Substitutions in a minibinder against an iron-sulfur cluster assembly protein

The target is an iron-sulfur cluster assembly protein. Its site is largely helical, with many acidic side chains alongside methionine, leucine and tyrosine.

Target sequence: MSMGSDMYRQQILDHYRNPRNQGELPEPSFTHEGYNPSCGDELEFDVALDDDGETIAHVAFRGDGCAISQASASMLSEELPGMTLAEVDALDRDDILDMLGVEVTPMRIKCAVLSEKVVQDGAEIYTGDGDEADRTTTEDDA

Starting minibinder, 81 residues: SREYRAFVAFRREQFRLVRLLKRLGDPEAAARHKAFMRAFNRGTSTAESQLRALSRLRRRLGGNARARRYIAFLRGYIRSQ

The binder presents helices 1 and 2 to the site. Each candidate is made from the template, the best design so far, and compared with it. All structures and effects on binding are computed, not measured.

1. The first substitution is p.Arg23Gly in helix 1, where the arginine pairs with target Glu87 and hydrogen-bonds to the Gly82 backbone. Predicted binding is essentially unchanged. Glycine keeps neither contact, while binder Arg12 engages target Glu78 and Glu79, so the loss may be minor or compensated. The starting design remains the template.

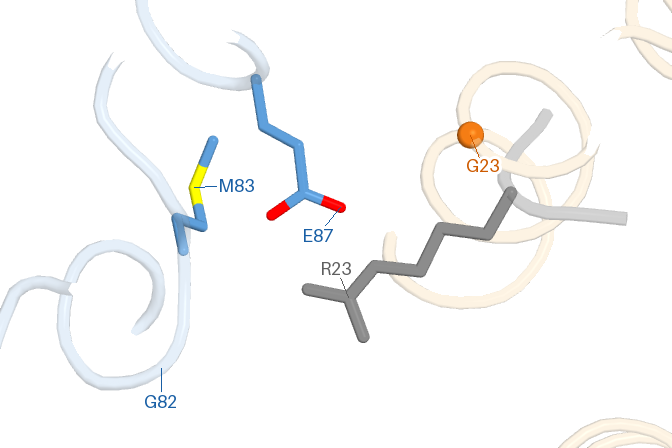
Close-up of p.Arg23Gly, with the old side chain gray, the new residue orange, and target Gly82, Met83 and Glu87 blue. Only one of the repeated predictions is pictured each time, with dashes for its possible hydrogen bonds; some don't hold up in repeat predictions, and the text doesn't count them.

2. In p.Glu13Ser/p.Ala30Val, on helices 1 and 2, neither original residue has a steady target contact. Predicted binding is improved, and this becomes the template. Neither new residue engages the target, but binder Lys22 reaches the backbone of target Ala90, and binder Arg12 engages target Glu78 and Glu79. Removing a negative charge may suit this acidic site, though the two substitutions cannot be separated.

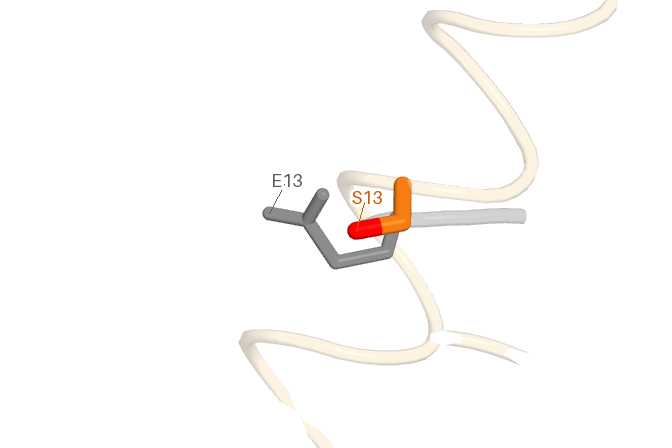
Close-up of p.Glu13Ser, with no target residue near enough to draw.

3. Arg38 in helix 2 forms a salt bridge with target Asp98, and p.Arg38Val replaces it. The candidate is predicted to bind about as well as the template, which stays. Valine only grazes Asp98, suggesting that this ion pair contributes little.

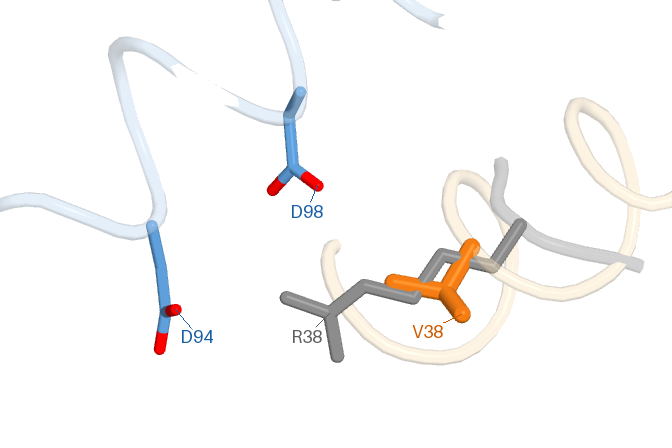
The p.Arg38Val substitution beside target Asp94 and Asp98.

4. The pair p.Arg12Asn/p.Val18Asn alters helix 1. Arg12 lies against target Glu78, bonds to its backbone and pairs with Glu79, while Val18 brushes target Asp95. This is a poorer predicted binder. Asn12 scarcely reaches Glu79, and Asn18 hydrogen-bonds to Asp95. Losing the arginine's contacts is the likely cost, although position 18 may share responsibility.

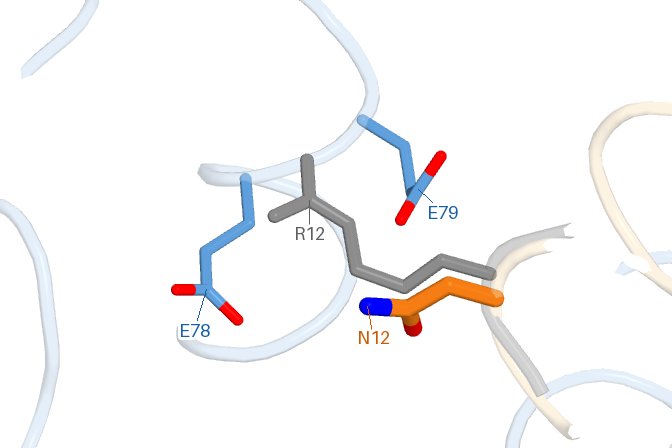
The p.Arg12Asn substitution with target Glu78 and Glu79.

5. With p.Met37Ile, the change falls on a helix 2 methionine that now makes only glancing contact with target Asp98. The substitution is predicted to boost binding and is carried forward. Isoleucine packs against Asp98, and binder Asn41 gains contacts with target Gly101 and the Asp98 backbone. The less flexible, branched side chain may seat this stretch of helix more snugly.

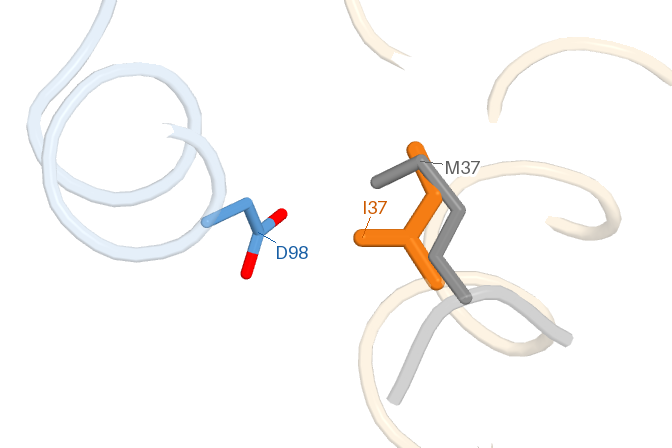
The p.Met37Ile substitution next to target Asp98.

6. Two aromatics grow in p.Phe7Tyr/p.Tyr77Trp. Phe7 in helix 1 rests on target Met7 and Tyr8, and Tyr77 in helix 4 skims that same methionine. Predicted binding is reduced. Tyr7 adds target Gly4 to its neighbours and Trp77 meets target Met3, but binder Arg11 loses its contacts with target Tyr8, Gln11 and Met99. Extra bulk may disturb the fit, but the contacts do not settle the cause.

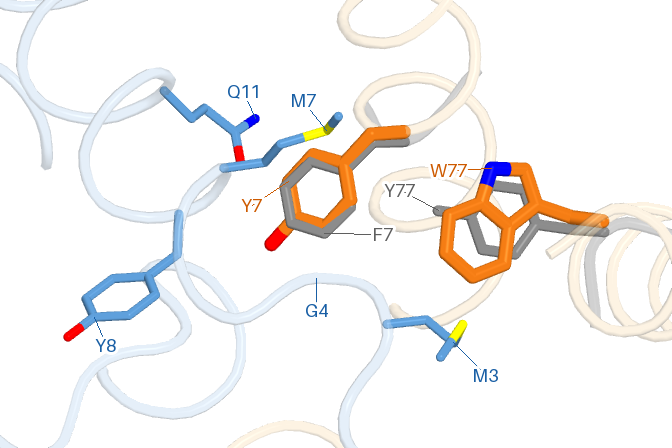
View of p.Phe7Tyr/p.Tyr77Trp with target Met3, Gly4, Met7, Tyr8 and Gln11.

7. The substitution p.Pro27Gln removes a helix 2 proline that has no lasting contact with the target. Predicted binding is unchanged, and the template is kept. Glutamine also stays off the interface, which probably explains the indifference.

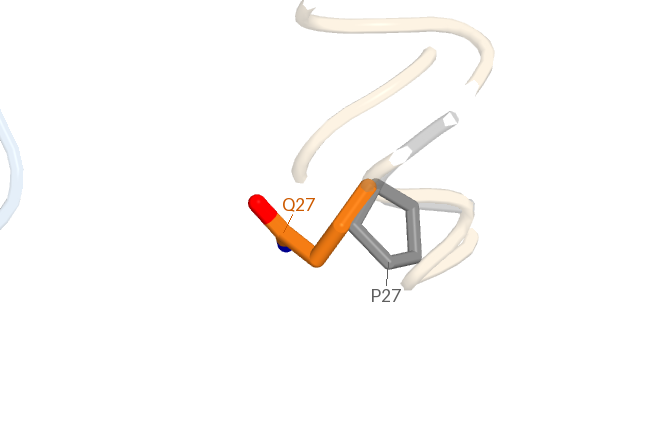
View of p.Pro27Gln, with no target residue close enough to show.

8. In helix 1, p.Tyr4Asn replaces a ring that lies across target Gln10, Gln11 and Asp14 and hydrogen-bonds to the last. Predicted binding holds about level, so the template stands. Asn4 merely brushes target Met7, and binder Arg11 loses its bonds to the target backbone. New packing by binder Phe7, Arg11 and Phe15 may compensate.

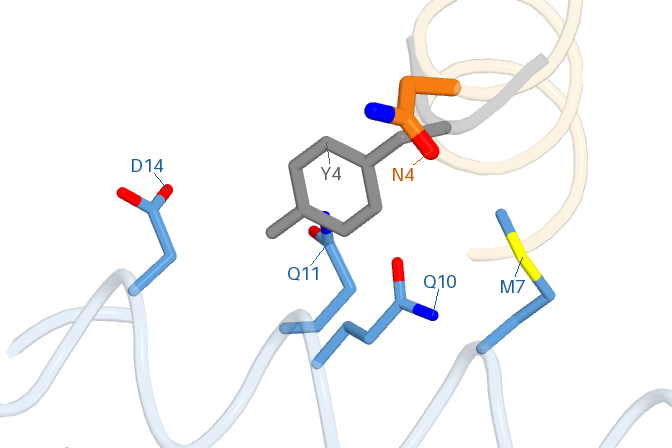
The p.Tyr4Asn substitution with target Met7, Gln10, Gln11 and Asp14.

9. Arg16 in helix 1 pairs with target Glu79, and p.Arg16Val exchanges it for a small hydrophobic residue. The candidate is predicted to bind worse. Valine makes no steady contact, binder Arg19 loses its bond to the Glu79 backbone, and binder Ile37 no longer packs against target Asp98. A long, positive side chain facing Glu79 appears to matter.

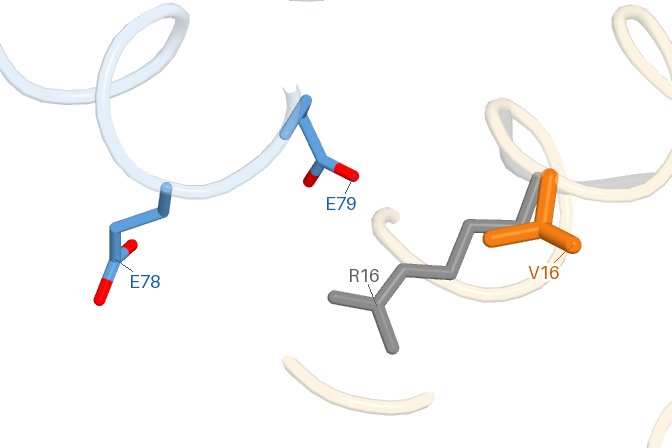
The p.Arg16Val substitution opposite target Glu78 and Glu79.

10. Its neighbour changes in p.Leu17Phe, a helix 1 leucine without steady target contact. This is a better predicted binder and becomes the template. Phenylalanine does not engage the target either, although binder Phe15 now reaches target Leu91 and binder Arg19 releases the backbone of target Glu79. An indirect effect on helix packing is possible, but the contacts offer no clear explanation.

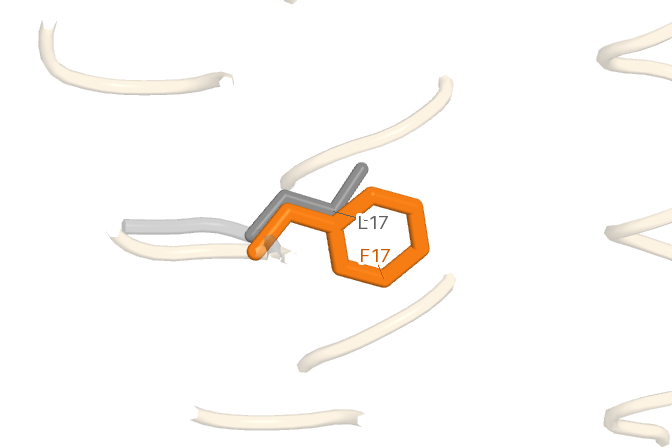
Close-up of p.Leu17Phe, with no target residue within drawing range.

11. The candidate p.Arg11Ile/p.Gln81Met alters helix 1 and the C-terminus. Arg11 leans on target Tyr8 and hydrogen-bonds to target Gln11 and the backbone of Asp98, Met99 and Leu100, whereas Gln81 has no steady partner. Predicted binding is about the same, and neither substitution is kept. Ile11 packs against target Met99, Met81 stays clear, and binder Lys34 loses its bridge to target Asp95. The arginine's hydrogen bonds seem replaceable.

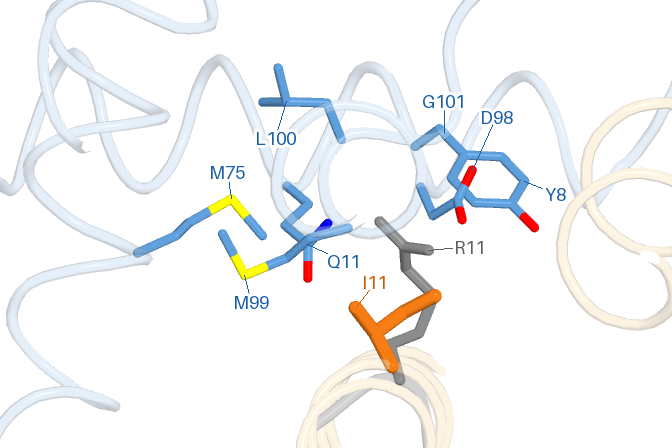
The p.Arg11Ile substitution among target Tyr8, Gln11, Met75 and Asp98 through Gly101.

12. The helix 2 salt bridge to target Asp98 is altered again in p.Arg38His. Predicted binding is unchanged, as is the template. Histidine hydrogen-bonds to Asp98. Taken with the valine variant, this suggests that a full positive charge is optional here.

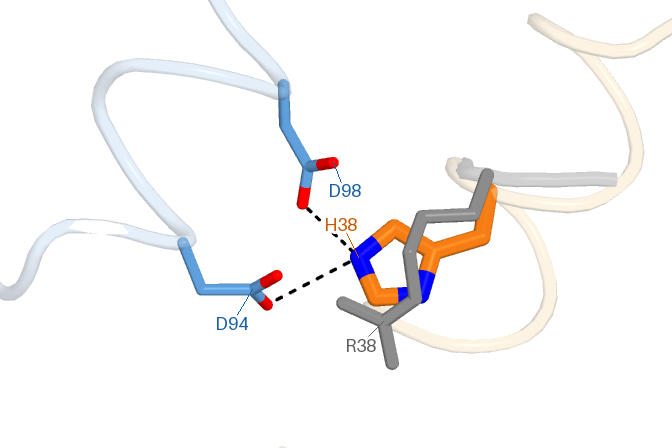
View of p.Arg38His with target Asp94 and Asp98.

13. In p.Phe40Tyr, a hydroxyl is added to a helix 2 ring that lightly touches target Met3 and Tyr8. The candidate is neither a better nor a poorer predicted binder and is set aside. Tyr40 only grazes Tyr8, while binder Glu3 meets target Met7. The position is probably too peripheral for the hydroxyl to count.

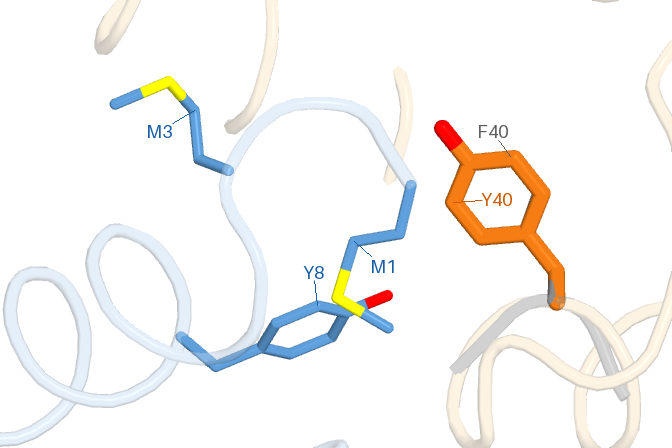
The p.Phe40Tyr substitution near target Met1, Met3 and Tyr8.

14. The single substitution p.Arg11Asn shortens the side chain that spans target Tyr8, Gln11 and the backbone from Asp98 to Leu100. Predicted binding stays much the same, and the template holds. Asparagine packs against Tyr8 and hydrogen-bonds to it and to the Met99 backbone, while binder Tyr4 and Phe7 gain packing. A smaller polar residue apparently suffices.

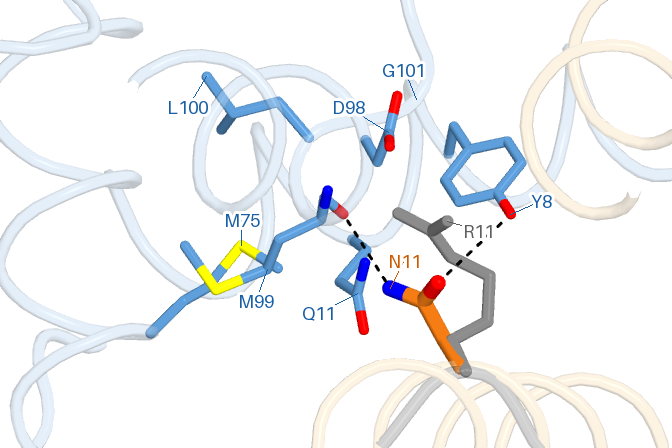
View of p.Arg11Asn with target Tyr8, Gln11, Met75 and Asp98 through Gly101.

15. A charge is reversed in p.Arg12Glu, where the helix 1 arginine pairs with target Glu78 and Glu79 and bonds to the Glu78 backbone. This is predicted to diminish binding. Glu12 sits close to both carboxylates, and binder Phe15 and Lys22 lose contact with target Leu91 and Ala90, respectively. Lost attraction and added repulsion are the likely reasons, consistent with candidate 4.

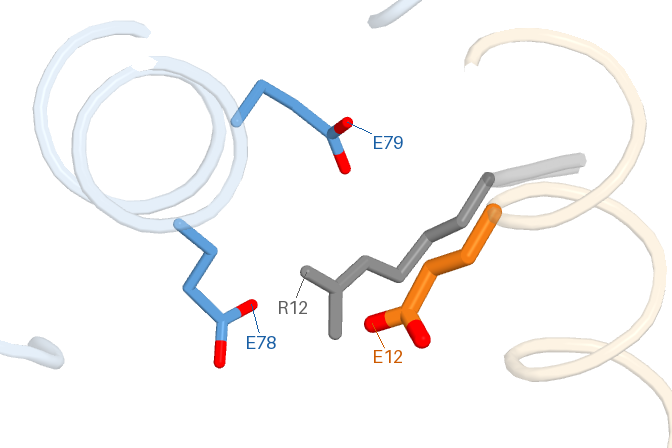
The p.Arg12Glu substitution facing target Glu78 and Glu79.

16. Adjacent helix 1 residues change in p.Phe15Lys/p.Arg16Val. Phe15 nestles among target Glu79, Leu91, Asp95 and Met99, and Arg16 pairs with Glu79. Predicted binding is greatly reduced. Lys15 forms a salt bridge with Glu79 but gives up the ring's other partners, Val16 has no steady contact, and binder Arg12 loses some contact with target Glu78. Since p.Arg16Val alone costs less on an earlier template, losing the aromatic packing probably adds to the damage.

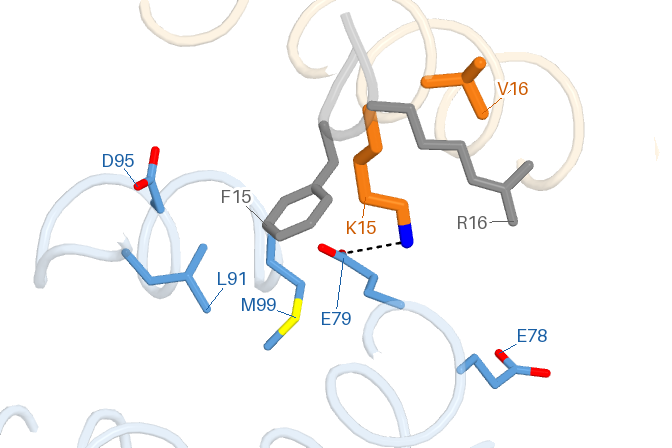
View of p.Phe15Lys/p.Arg16Val with target Glu78, Glu79, Leu91, Asp95 and Met99.

17. With p.Arg11Ala, a methyl group replaces the side chain reaching target Tyr8, Gln11 and the Asp98 to Leu100 backbone. Predicted binding is essentially unchanged, and the template stays. Alanine hardly reaches Tyr8, so the arginine's network seems to bring little net benefit, perhaps because it only repays the cost of shedding water.

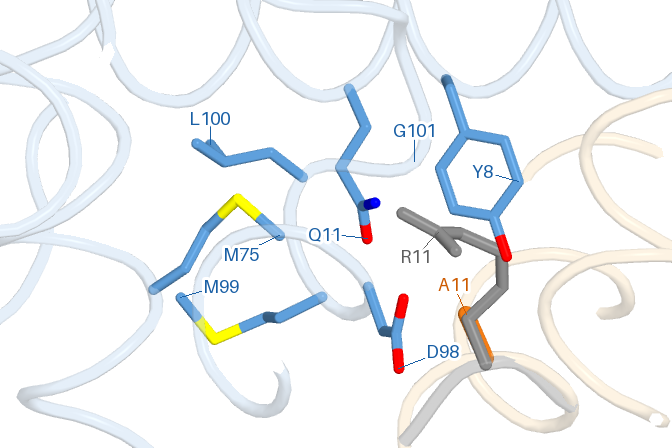
Close-up of p.Arg11Ala with target Tyr8, Gln11, Met75 and Asp98 through Gly101.

18. In p.Arg11Asn/p.Asn41Arg, the same Arg11 network is altered along with Asn41 in helix 2, which touches target Tyr8 and Gly101 and hydrogen-bonds to Tyr8 and the Asp98 backbone. The pair is predicted to bind much like the template and is not kept. Asn11 bonds to target Gln11 and the Met99 backbone, while Arg41 retains the packing and pairs with Asp98. The exchanged polar contacts appear roughly equivalent.

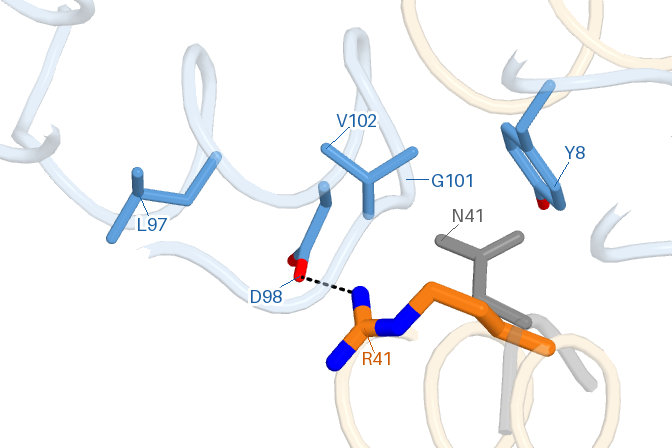
The p.Asn41Arg substitution with target Tyr8, Leu97, Asp98, Gly101 and Val102.

The best design overall is candidate 10, which carries p.Glu13Ser/p.Leu17Phe/p.Ala30Val/p.Met37Ile. It is predicted to bind far better than the start, and its interface is modelled with confidence.

Final sequence: SREYRAFVAFRRSQFRFVRLLKRLGDPEAVARHKAFIRAFNRGTSTAESQLRALSRLRRRLGGNARARRYIAFLRGYIRSQ

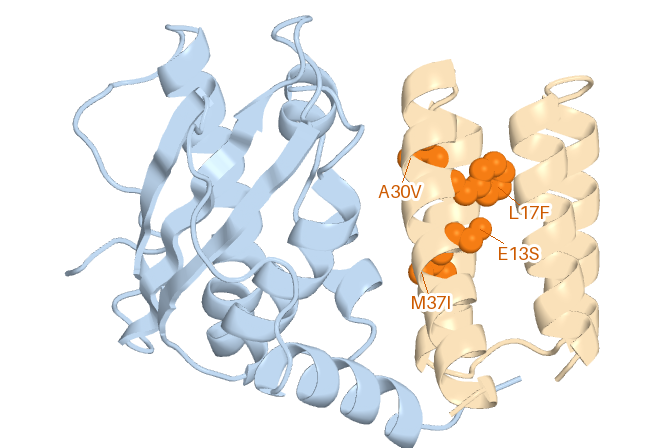
The final complex, with the target pale blue, the binder pale orange and side chains that differ from the start as orange spheres.

For this target, the predictions favor a helix that combines positive charge with aromatic packing. Binder positions 12 and 16 suit arginines facing target Glu78 and Glu79, and position 15 appears to want a large hydrophobic group such as phenylalanine against target Leu91 and Met99. On helix 2, isoleucine is preferred to methionine at 37, against target Asp98. Away from the interface, binder Phe17 and the combination of Ser13 with Val30 are also favored.

Binder positions 4, 11, 23 and 38 tolerate losing their polar contacts, and 41 accepts arginine alongside Asn11. Binder Arg19, Lys22, Lys34 and Arg42 form further modelled salt bridges, but their importance is untested. The predictions argue against an acidic residue at 12, valine at 16, and the pairs Asn12 with Asn18 and Tyr7 with Trp77. Above all, they disfavor giving up Phe15 and Arg16 together.